# A nanobody against the strand and helix of Csx16

An arginine on a short strand of Csx16, a bacterial CRISPR-associated protein, sits amid the site this nanobody is modelled to cover, with loops on either side and a helix nearby. Every structure and change in binding described here comes from computer prediction, not from the lab.

Target sequence: MATYFVTRHGGALDWAARHNVMIDRALSHLRIEEIRPGDVVIGILPVHLAAEICAKPARYIQIAMDLPEERRGIELSADDMERHHARLVEYRVERAR

Starting nanobody: QVQLVESGGGLVQAGGSLRLSCAASGRTSGIHQSGWFRQAPGKEREFVAVVFWADGSTDYAHSVKGRFTISRDNAKNTVYLQMNSLKPEDTAVYYCAVLREEAPGDYYRYWGQGTQVTVSS

Structure prediction before any mutation:
């Protein structure tokens, strides 16, 4: 079983290290075909990808932050993530239809 | 790929000091971060310290902050862990690890074989 960390933000890798997040592989883009039952995927992913992860079955853990609307989409440093209270929250996501 | 060799472990009395070294060889370009982890008998491997290659910044587990210092060699490819004020609860196998970019946006973690640190009371 492997822990995947999926992010487009370089600062997120720094943040993960500072918070004792054990990562086997970090990717800028999720490759869903590589995810196996029992794997852990950490990131900020669209709901449909989170549902695909959970359907493997695998675990989806979101990096949750308290971001103001005007800062969405901006490249974040690890210090930015700390300032916005980044934390890990596990979700079970299922597509209804 | 990347080969990591730890050294400097051993037996030391409580209150003593040790300096661990980690030499990286092979494909050492693209290292994003280097760090130390430890595993005590019957426990899960836990983070100890990290140094980031881009800016040289460091971070530590709360249990070692103020006692342990991670540093890297100016010549590159070697990181150190200076361990001061050692306690019996610091007894563990200490592992060096790097996170290296193998391809754009694709990082893999590499581990050393570990070095034993034993702190006697």
């Amino acid at each position: 079983m492997a822990t995947y960390f999926v992010t487009r933000h370089g600062g997120a890798l720094d943040w993960a290290a500072r918070h004792n997040v054990m990562i086997d592989r970090a990717l800028s883009h999720l490759r869903i075909e590589e995810i196996r039952p029992g794997d852990v995927v950490i990131g900020i992913l669209p709901v449909h990808l989170a549902a695909e992860i959970c359907a493997k079955p695998a675990r989806y853990i979101q990096i949750a932050m308290d971001l103001p609307e005007e800062r969405r989409g901006i490249e974040l440093s690890a210090d930015d993530m700390e300032r916005h209270h980044a934390r890990l929250v596990e979700y079970r996501v299922e597509r209804a239809r | 790929q990347v080969q990591l060799v730890e050294s400097g472990g051993g037996l030391v009395q409580a209150g003593g000091s040790l300096r661990l070294s980690c030499a990286a060889s092979g494909r050492t370009s693209g290292i994003h971060q280097s760090g130390w982890f430890r595993q005590a008998p019957g426990k899960e491997r836990e983070f100890v310290a990290v140094v980031f290659w881009a800016d040289g910044s460091t971070d530590y587990a709360h249990s070692v902050k103020g006692r342990f210092t991670i540093s890297r060699d100016n010549a590159k490819n070697t990181v150190y862990l200076q361990m001061n004020s050692l306690k019996p609860e610091d007894t563990a196998v200490y592992y060096c690890a790097v996170l290296r970019e193998e391809a754009p946006g694709d990082y893999y973690r590499y581990w050393g074989q570990g070095t034993q640190v034993t702190v006697s009371s």

Residues are numbered sequentially along each chain, without an antibody numbering scheme.

In the starting model, the binder's CDR3 runs along the target from I23 to S28. Binder residues in CDR1 and CDR2 face the helix bearing the target's L13, D14, A17 and R18, while the framework's F37, F47 and W111 cover the target's loop residues N20 and M22. Each round alters the current lead, the best design so far, and is compared with it.

## CDR3 along the strand

Does Y108K push the binder's predicted affinity up or down? Up, and this variant becomes the current lead. The CDR3 tyrosine lies against the target's R25 and hydrogen-bonds to it, whereas lysine keeps only the packing. Losing a hydrogen bond and placing a positive charge beside an arginine would ordinarily look unhelpful, so the contacts do not explain the gain.

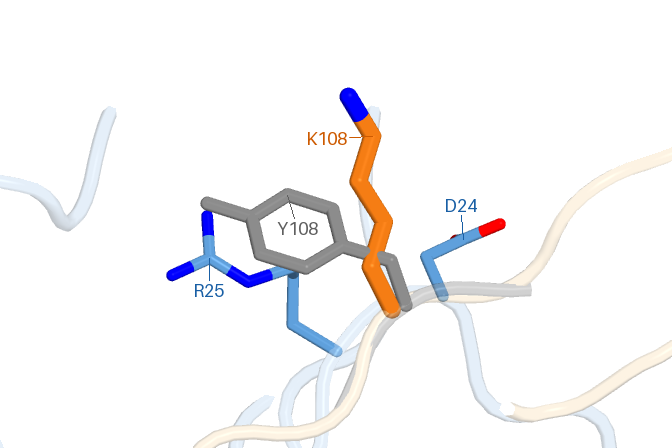
Y108K beside the target's D24 and R25, with the old side chain in gray, the new one in orange and target residues in blue. Throughout, dashed lines are the polar contacts of just the one model drawn; the discussion ignores those that don't recur across predictions.

Judge the R109E variant: does predicted binding drop? Yes, steeply. In CDR3, R109 pairs its backbone with the target's D24, rests against that residue and hydrogen-bonds to the backbone of the target's I23. With glutamate, no reliable placement of the binder emerges. A likely reason is that arginine offers a long reach and hydrogen-bond donors, which glutamate lacks. A negative charge near D24 may add to the trouble.

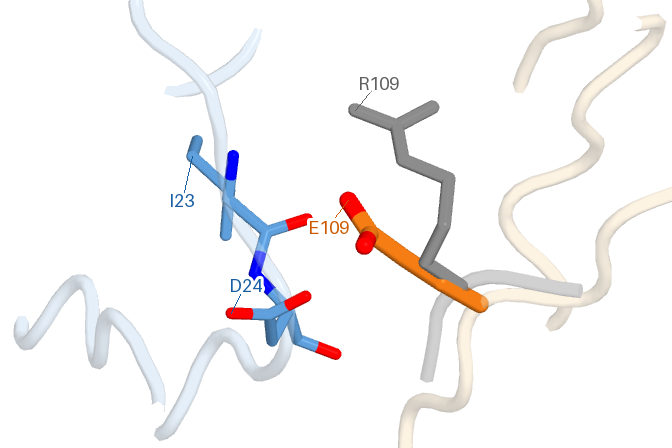
R109E laid onto the earlier design's pose, near the target's I23 and D24.

In the model, does G105D tighten or loosen the complex? It loosens it. The CDR3 glycine makes a backbone hydrogen bond with the target's S28, which aspartate preserves while adding side-chain contact with the same serine. More contact is therefore no guarantee of improvement. Glycine may allow a backbone shape or close approach that a side chain hinders.

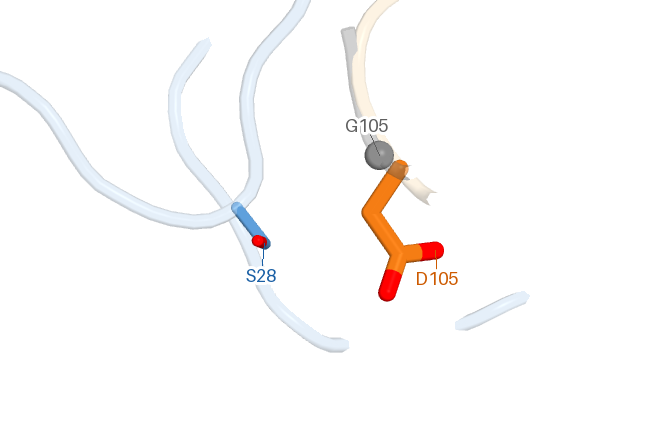
G105D next to the target's S28.

Suppose only variants with better predicted binding are worth making. Does G105D with D106S qualify? It does not; predicted binding falls sharply. The binder's D106 forms salt bridges with the target's R25 and R31 and sits against its L27. Neutral serine cannot supply that charge pairing, and the model finds no convincing complex. Since G105D alone costs less, the serine seems to add damage of its own.

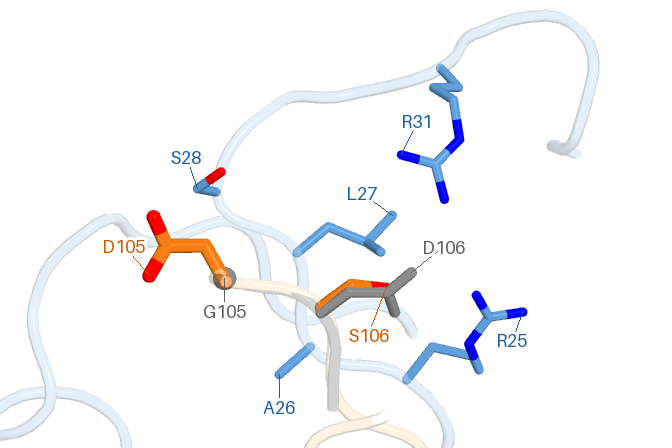
D106S and G105D with the target's R25, A26, L27, S28 and R31.

## The helix face and the neighbouring strand

Does D59L make this nanobody a better binder in the model? No, it is about the same, and the current lead stays. In the lead, this CDR2 aspartate forms a salt bridge with the target's R18. Leucine trades that for packing against the target's A17 and R18. Either the nonpolar contact makes up for the lost charge pair, or this salt bridge contributes little.

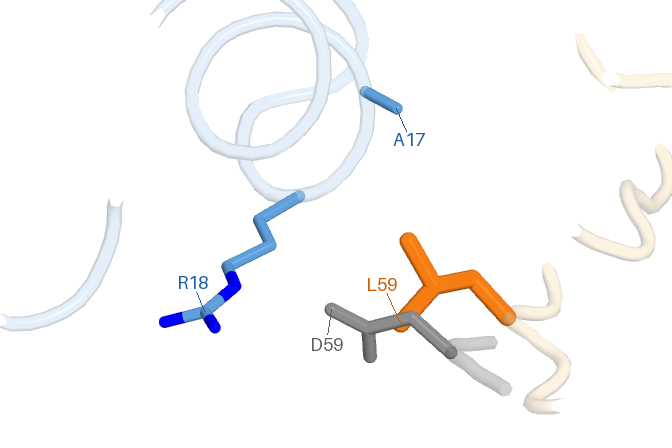
D59L facing the target's A17 and R18.

Is F52N with D106I a gain or a loss for predicted binding? Seemingly a heavy loss. The binder's F52, in CDR2, lies over the target's D14 and A17, and asparagine offers a smaller, polar surface there. Isoleucine, meanwhile, removes the charge that pairs with the target's R25 and R31. The variant has no dependable docked position, and the loss cannot be divided between the changes.

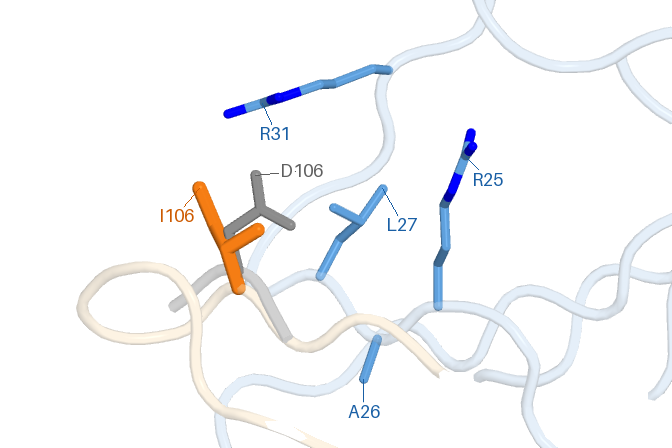
D106I among the target's R25, A26, L27 and R31.

Which way does G105N move the expected affinity? Down. Like aspartate, asparagine keeps the backbone hydrogen bond to the target's S28 and adds contact with it. Because a neutral side chain of similar size also does worse than glycine, negative charge is unlikely to be the main problem.

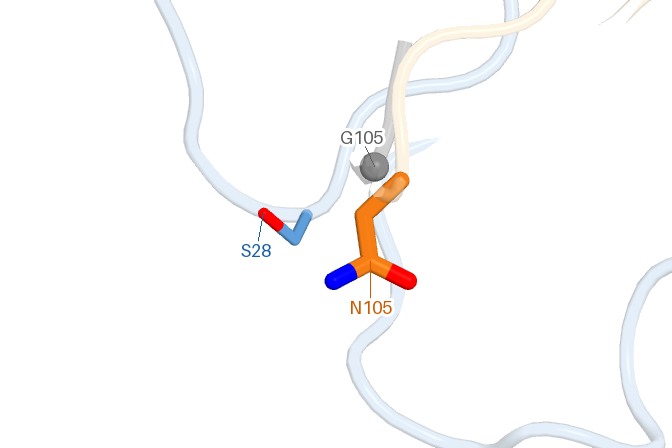
G105N next to the target's S28.

Consider D106G: does modelled binding drop? Yes, and by a wide margin. Glycine leaves no side chain to pair with the target's R25 and R31 or to rest on its L27, and the model cannot settle on a complex. This single change shows that losing the aspartate can be enough for a large decline. The lost charge pairing is the likely cause, though a floppier loop may contribute.

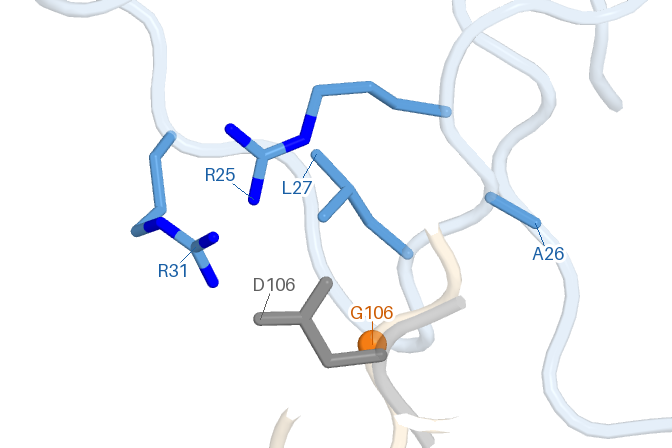
D106G with the target's R25, A26, L27 and R31.

Does F52L tighten or loosen the computed complex? Neither; it is essentially unchanged, and the change is not kept. Leucine still touches the target's D14 but no longer its A17. The binder's V50 picks up contact with A17, and its Q33 gains a hydrogen bond to the backbone of the target's L13. These neighbours may compensate for the missing ring.

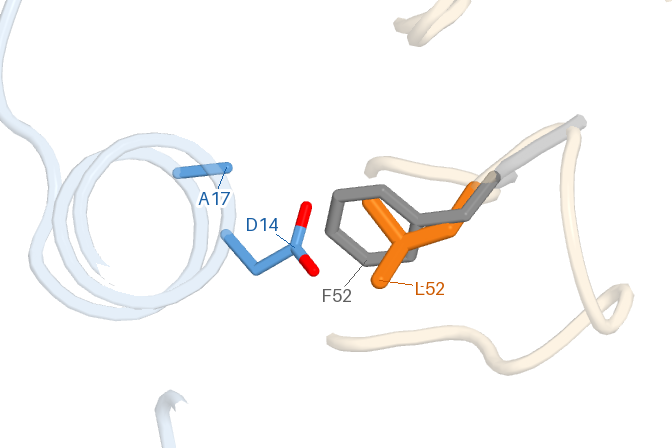
F52L over the target's D14 and A17.

If the bar is improved predicted binding, does G105Y clear it? It does not; the prediction is much worse. Glycine's backbone bond with the target's S28 survived the smaller substitutions, but with tyrosine no trustworthy arrangement of the chains appears. This fits a position with little room, where a bulky ring is harder to accommodate than a short side chain.

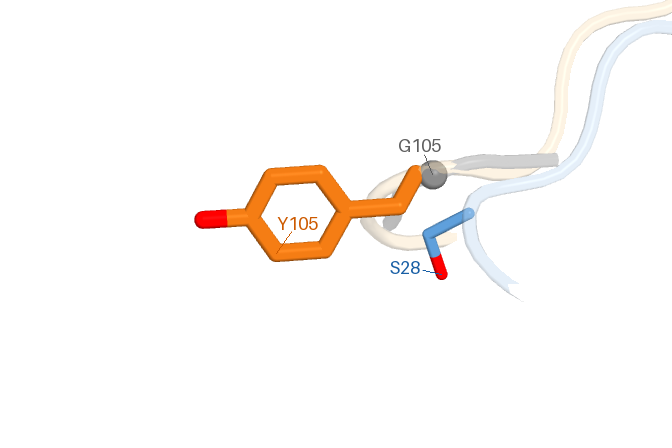
G105Y near the target's S28.

Is the nanobody expected to bind better with Y107E? No, far worse. This CDR3 tyrosine links both parts of the site, packing against the target's L13 on the helix and A26 on the strand while pairing its backbone with A26. The glutamate variant cannot be placed with confidence. Presumably these nonpolar residues need a broad surface against them, which a flexible, polar side chain does not provide.

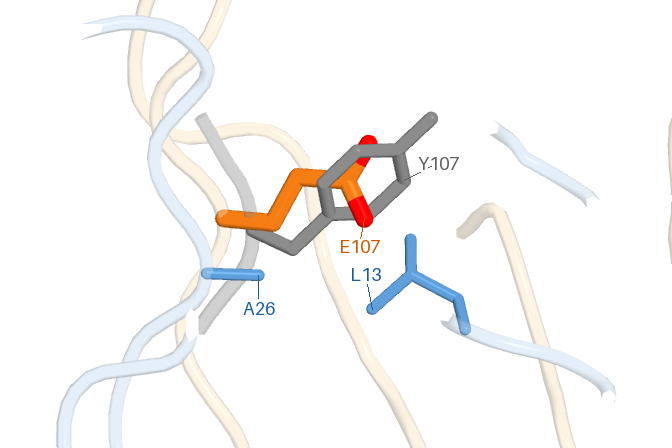
Y107E with the target's L13 and A26.

Do D59N and R109L together amount to a predicted gain or loss? Seemingly a large loss, with no well-defined complex. Asparagine gives up the salt bridge to the target's R18, and leucine has no side-chain donor for the backbone of the target's I23. The earlier tolerance of D59L casts suspicion on R109L, but neither change is tested alone.

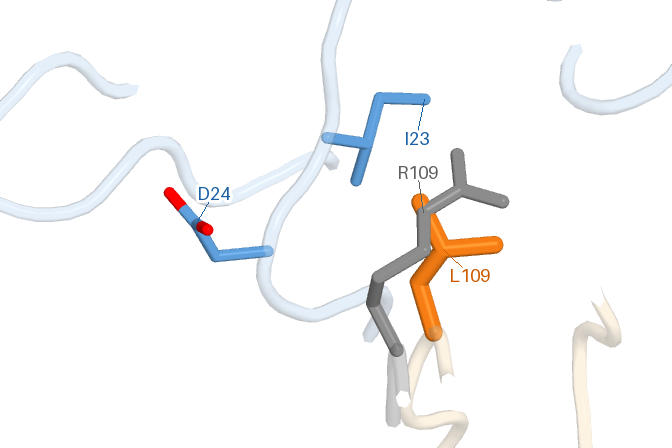
R109L near the target's I23 and D24.

## CDR2 position 59 on the helix

Does D59Y send predicted affinity up or down? Up, and it joins Y108K in the current lead. Aspartate engages only the target's R18, whereas tyrosine lies across its D14, A17 and R18 and hydrogen-bonds to D14. The binder's F52 also gains contact with the target's L13, although its H32 loses a hydrogen bond to D14. A large ring with a polar tip seems to suit this mix of small nonpolar and charged helix residues.

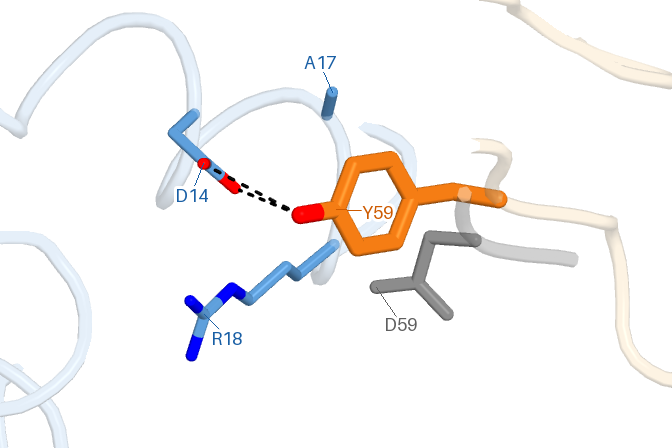
D59Y across the target's D14, A17 and R18.

Now judge Y59Q: does predicted binding drop? Yes, it drops. Glutamine touches the target's R18 and hydrogen-bonds to its backbone, but leaves D14 and A17 uncovered. The contact between the binder's F52 and the target's L13 also disappears. Alongside the neutral result for leucine, this suggests that tyrosine's advantage lies in its broad coverage of the helix.

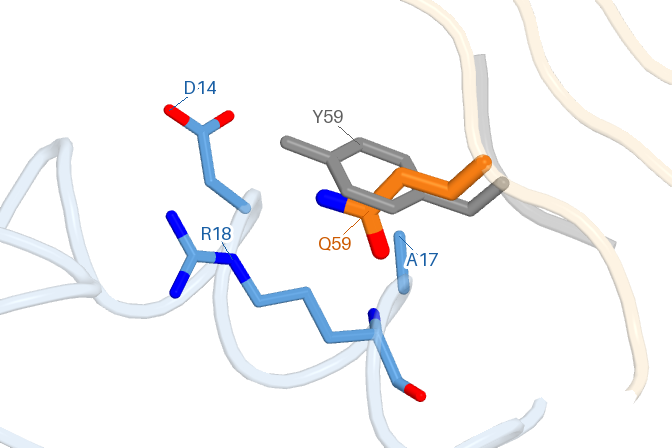
Y59Q with the target's D14, A17 and R18.

## Side chains of CDR3 and CDR2

In the model, does R109F tighten or loosen the complex? It loosens it greatly, leaving the binder's position uncertain. Phenylalanine has bulk that might rest on the target's D24, but cannot reproduce arginine's hydrogen bond to the backbone of the target's I23. Since a neutral residue fares badly too, charge repulsion cannot be the whole explanation at this position.

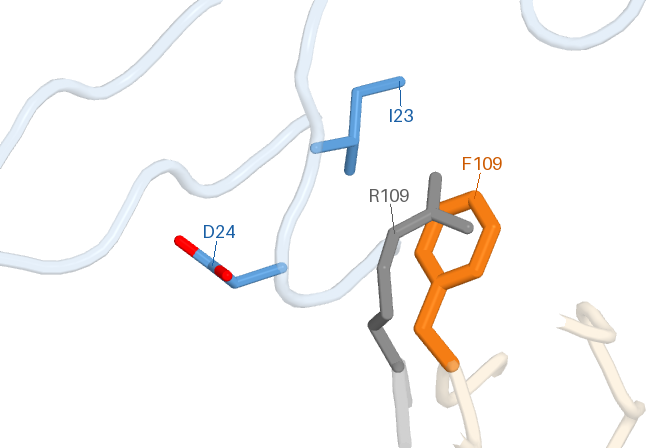
R109F near the target's I23 and D24.

With room only for predicted improvements, does D106E with R109M earn a place? It does not; computed binding falls a long way, and no credible complex forms. Glutamate retains the charge that pairs with the target's R25 and R31 but holds it farther out. Methionine is long like arginine, yet lacks its donors for the target's I23 backbone. Either could be responsible, so whether glutamate alone can replace D106 remains open.

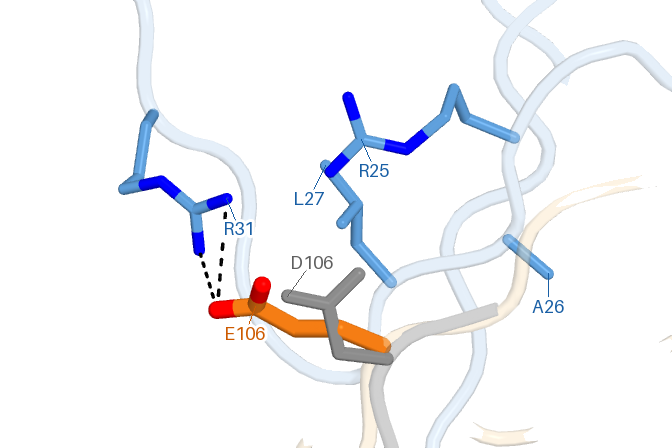
D106E with the target's R25, A26, L27 and R31.

Does G105L with Y107Q make a better binder in the prediction? No, a much worse one, with no clear binding arrangement. Leucine adds bulk where the binder's backbone meets the target's S28, and glutamine removes the ring that covers the target's L13 and A26. Both positions have already proved sensitive, and this pair does not separate their effects.

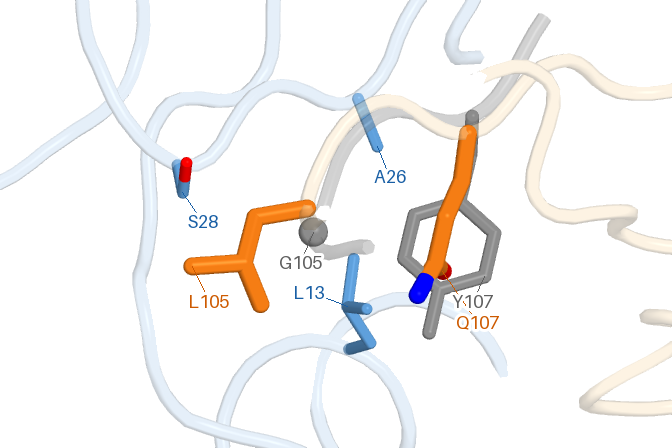
Y107Q and G105L with the target's L13, A26 and S28.

Is F52L with A54G a gain or a loss for modelled binding? Seemingly a gain, and both CDR2 changes enter the current lead. Phenylalanine now covers the target's L13, D14 and A17, while leucine touches only D14. Position 54 has no persistent target contact before or after. The binder's H32 regains its hydrogen bond to D14, and its R45 loses contact with the target's M22.

Smaller residues may let the loop settle differently, but the contacts give no clear explanation. F52L alone was neutral on a lead that lacked Y59, so neither change can take the credit.

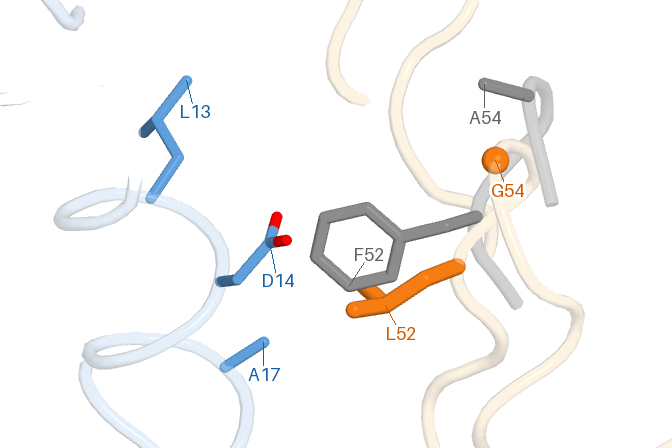
F52L and A54G with the target's L13, D14 and A17.

Does Y107Q on its own raise or lower the expected affinity? It lowers it sharply, and the current lead stands. Glutamine keeps the backbone hydrogen bond with the target's A26 but loses the packing against L13 and A26. Together with the glutamate result, this suggests that the ring's nonpolar surface matters and that backbone pairing cannot make up for it.

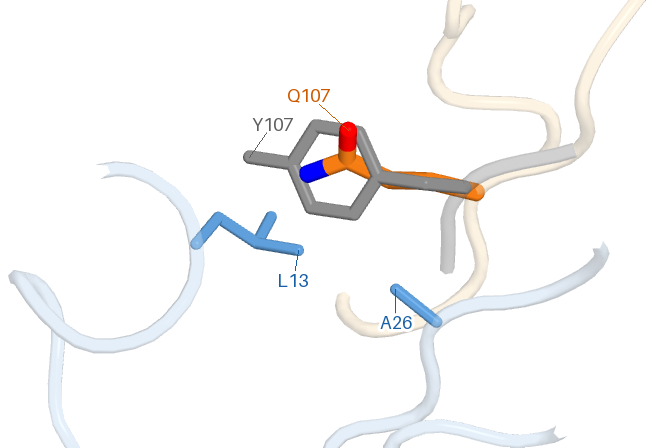
Y107Q with the target's L13 and A26.

## The whole interface

The best design carries F52L, A54G, D59Y and Y108K. Its predicted binding is far better than that of the starting nanobody, although confidence in the modelled interface is only moderate.

Final nanobody: QVQLVESGGGLVQAGGSLRLSCAASGRTSGIHQSGWFRQAPGKEREFVAVVLWGDGSTYYAHSVKGRFTISRDNAKNTVYLQMNSLKPEDTAVYYCAVLREEAPGDYKRYWGQGTQVTVSS

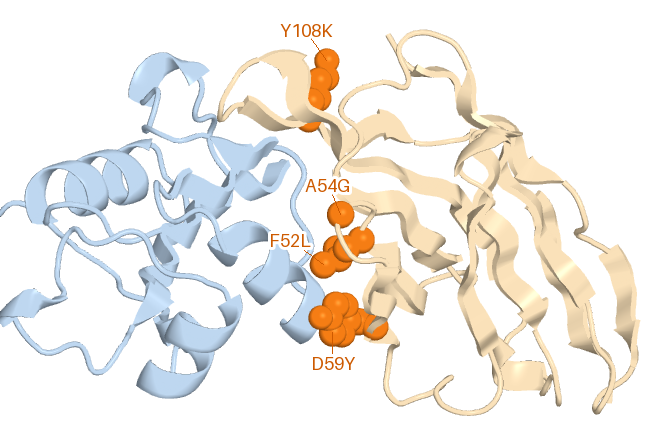
The final complex, with the target in pale blue, the binder in pale orange and side chains that differ from the start as orange spheres.

The predictions favor a CDR3 that pairs its backbone with the target's D24, A26 and S28 and carries particular side chains. They favor glycine at binder position 105, aspartate at 106 between the target's R25 and R31, tyrosine at 107 over its L13 and A26, and arginine at 109 reaching its I23 backbone. At 108, lysine is preferred to tyrosine for reasons the contacts leave unclear.

The helix face appears more forgiving. The predictions favor tyrosine at binder position 59, which in the final model covers the target's A17 and R18 and hydrogen-bonds to R18 instead of D14. They also favor leucine at 52 together with glycine at 54. The binder's H32 and L99 against the target's L13, and its aromatic framework residues over N20 and M22, complete the interface but are never varied.

The changes to avoid, by these predictions, are adding a side chain at binder position 105, removing the acid at 106, replacing the ring at 107 or 59 with a flexible polar side chain, and exchanging the arginine at 109 for an acidic or nonpolar residue.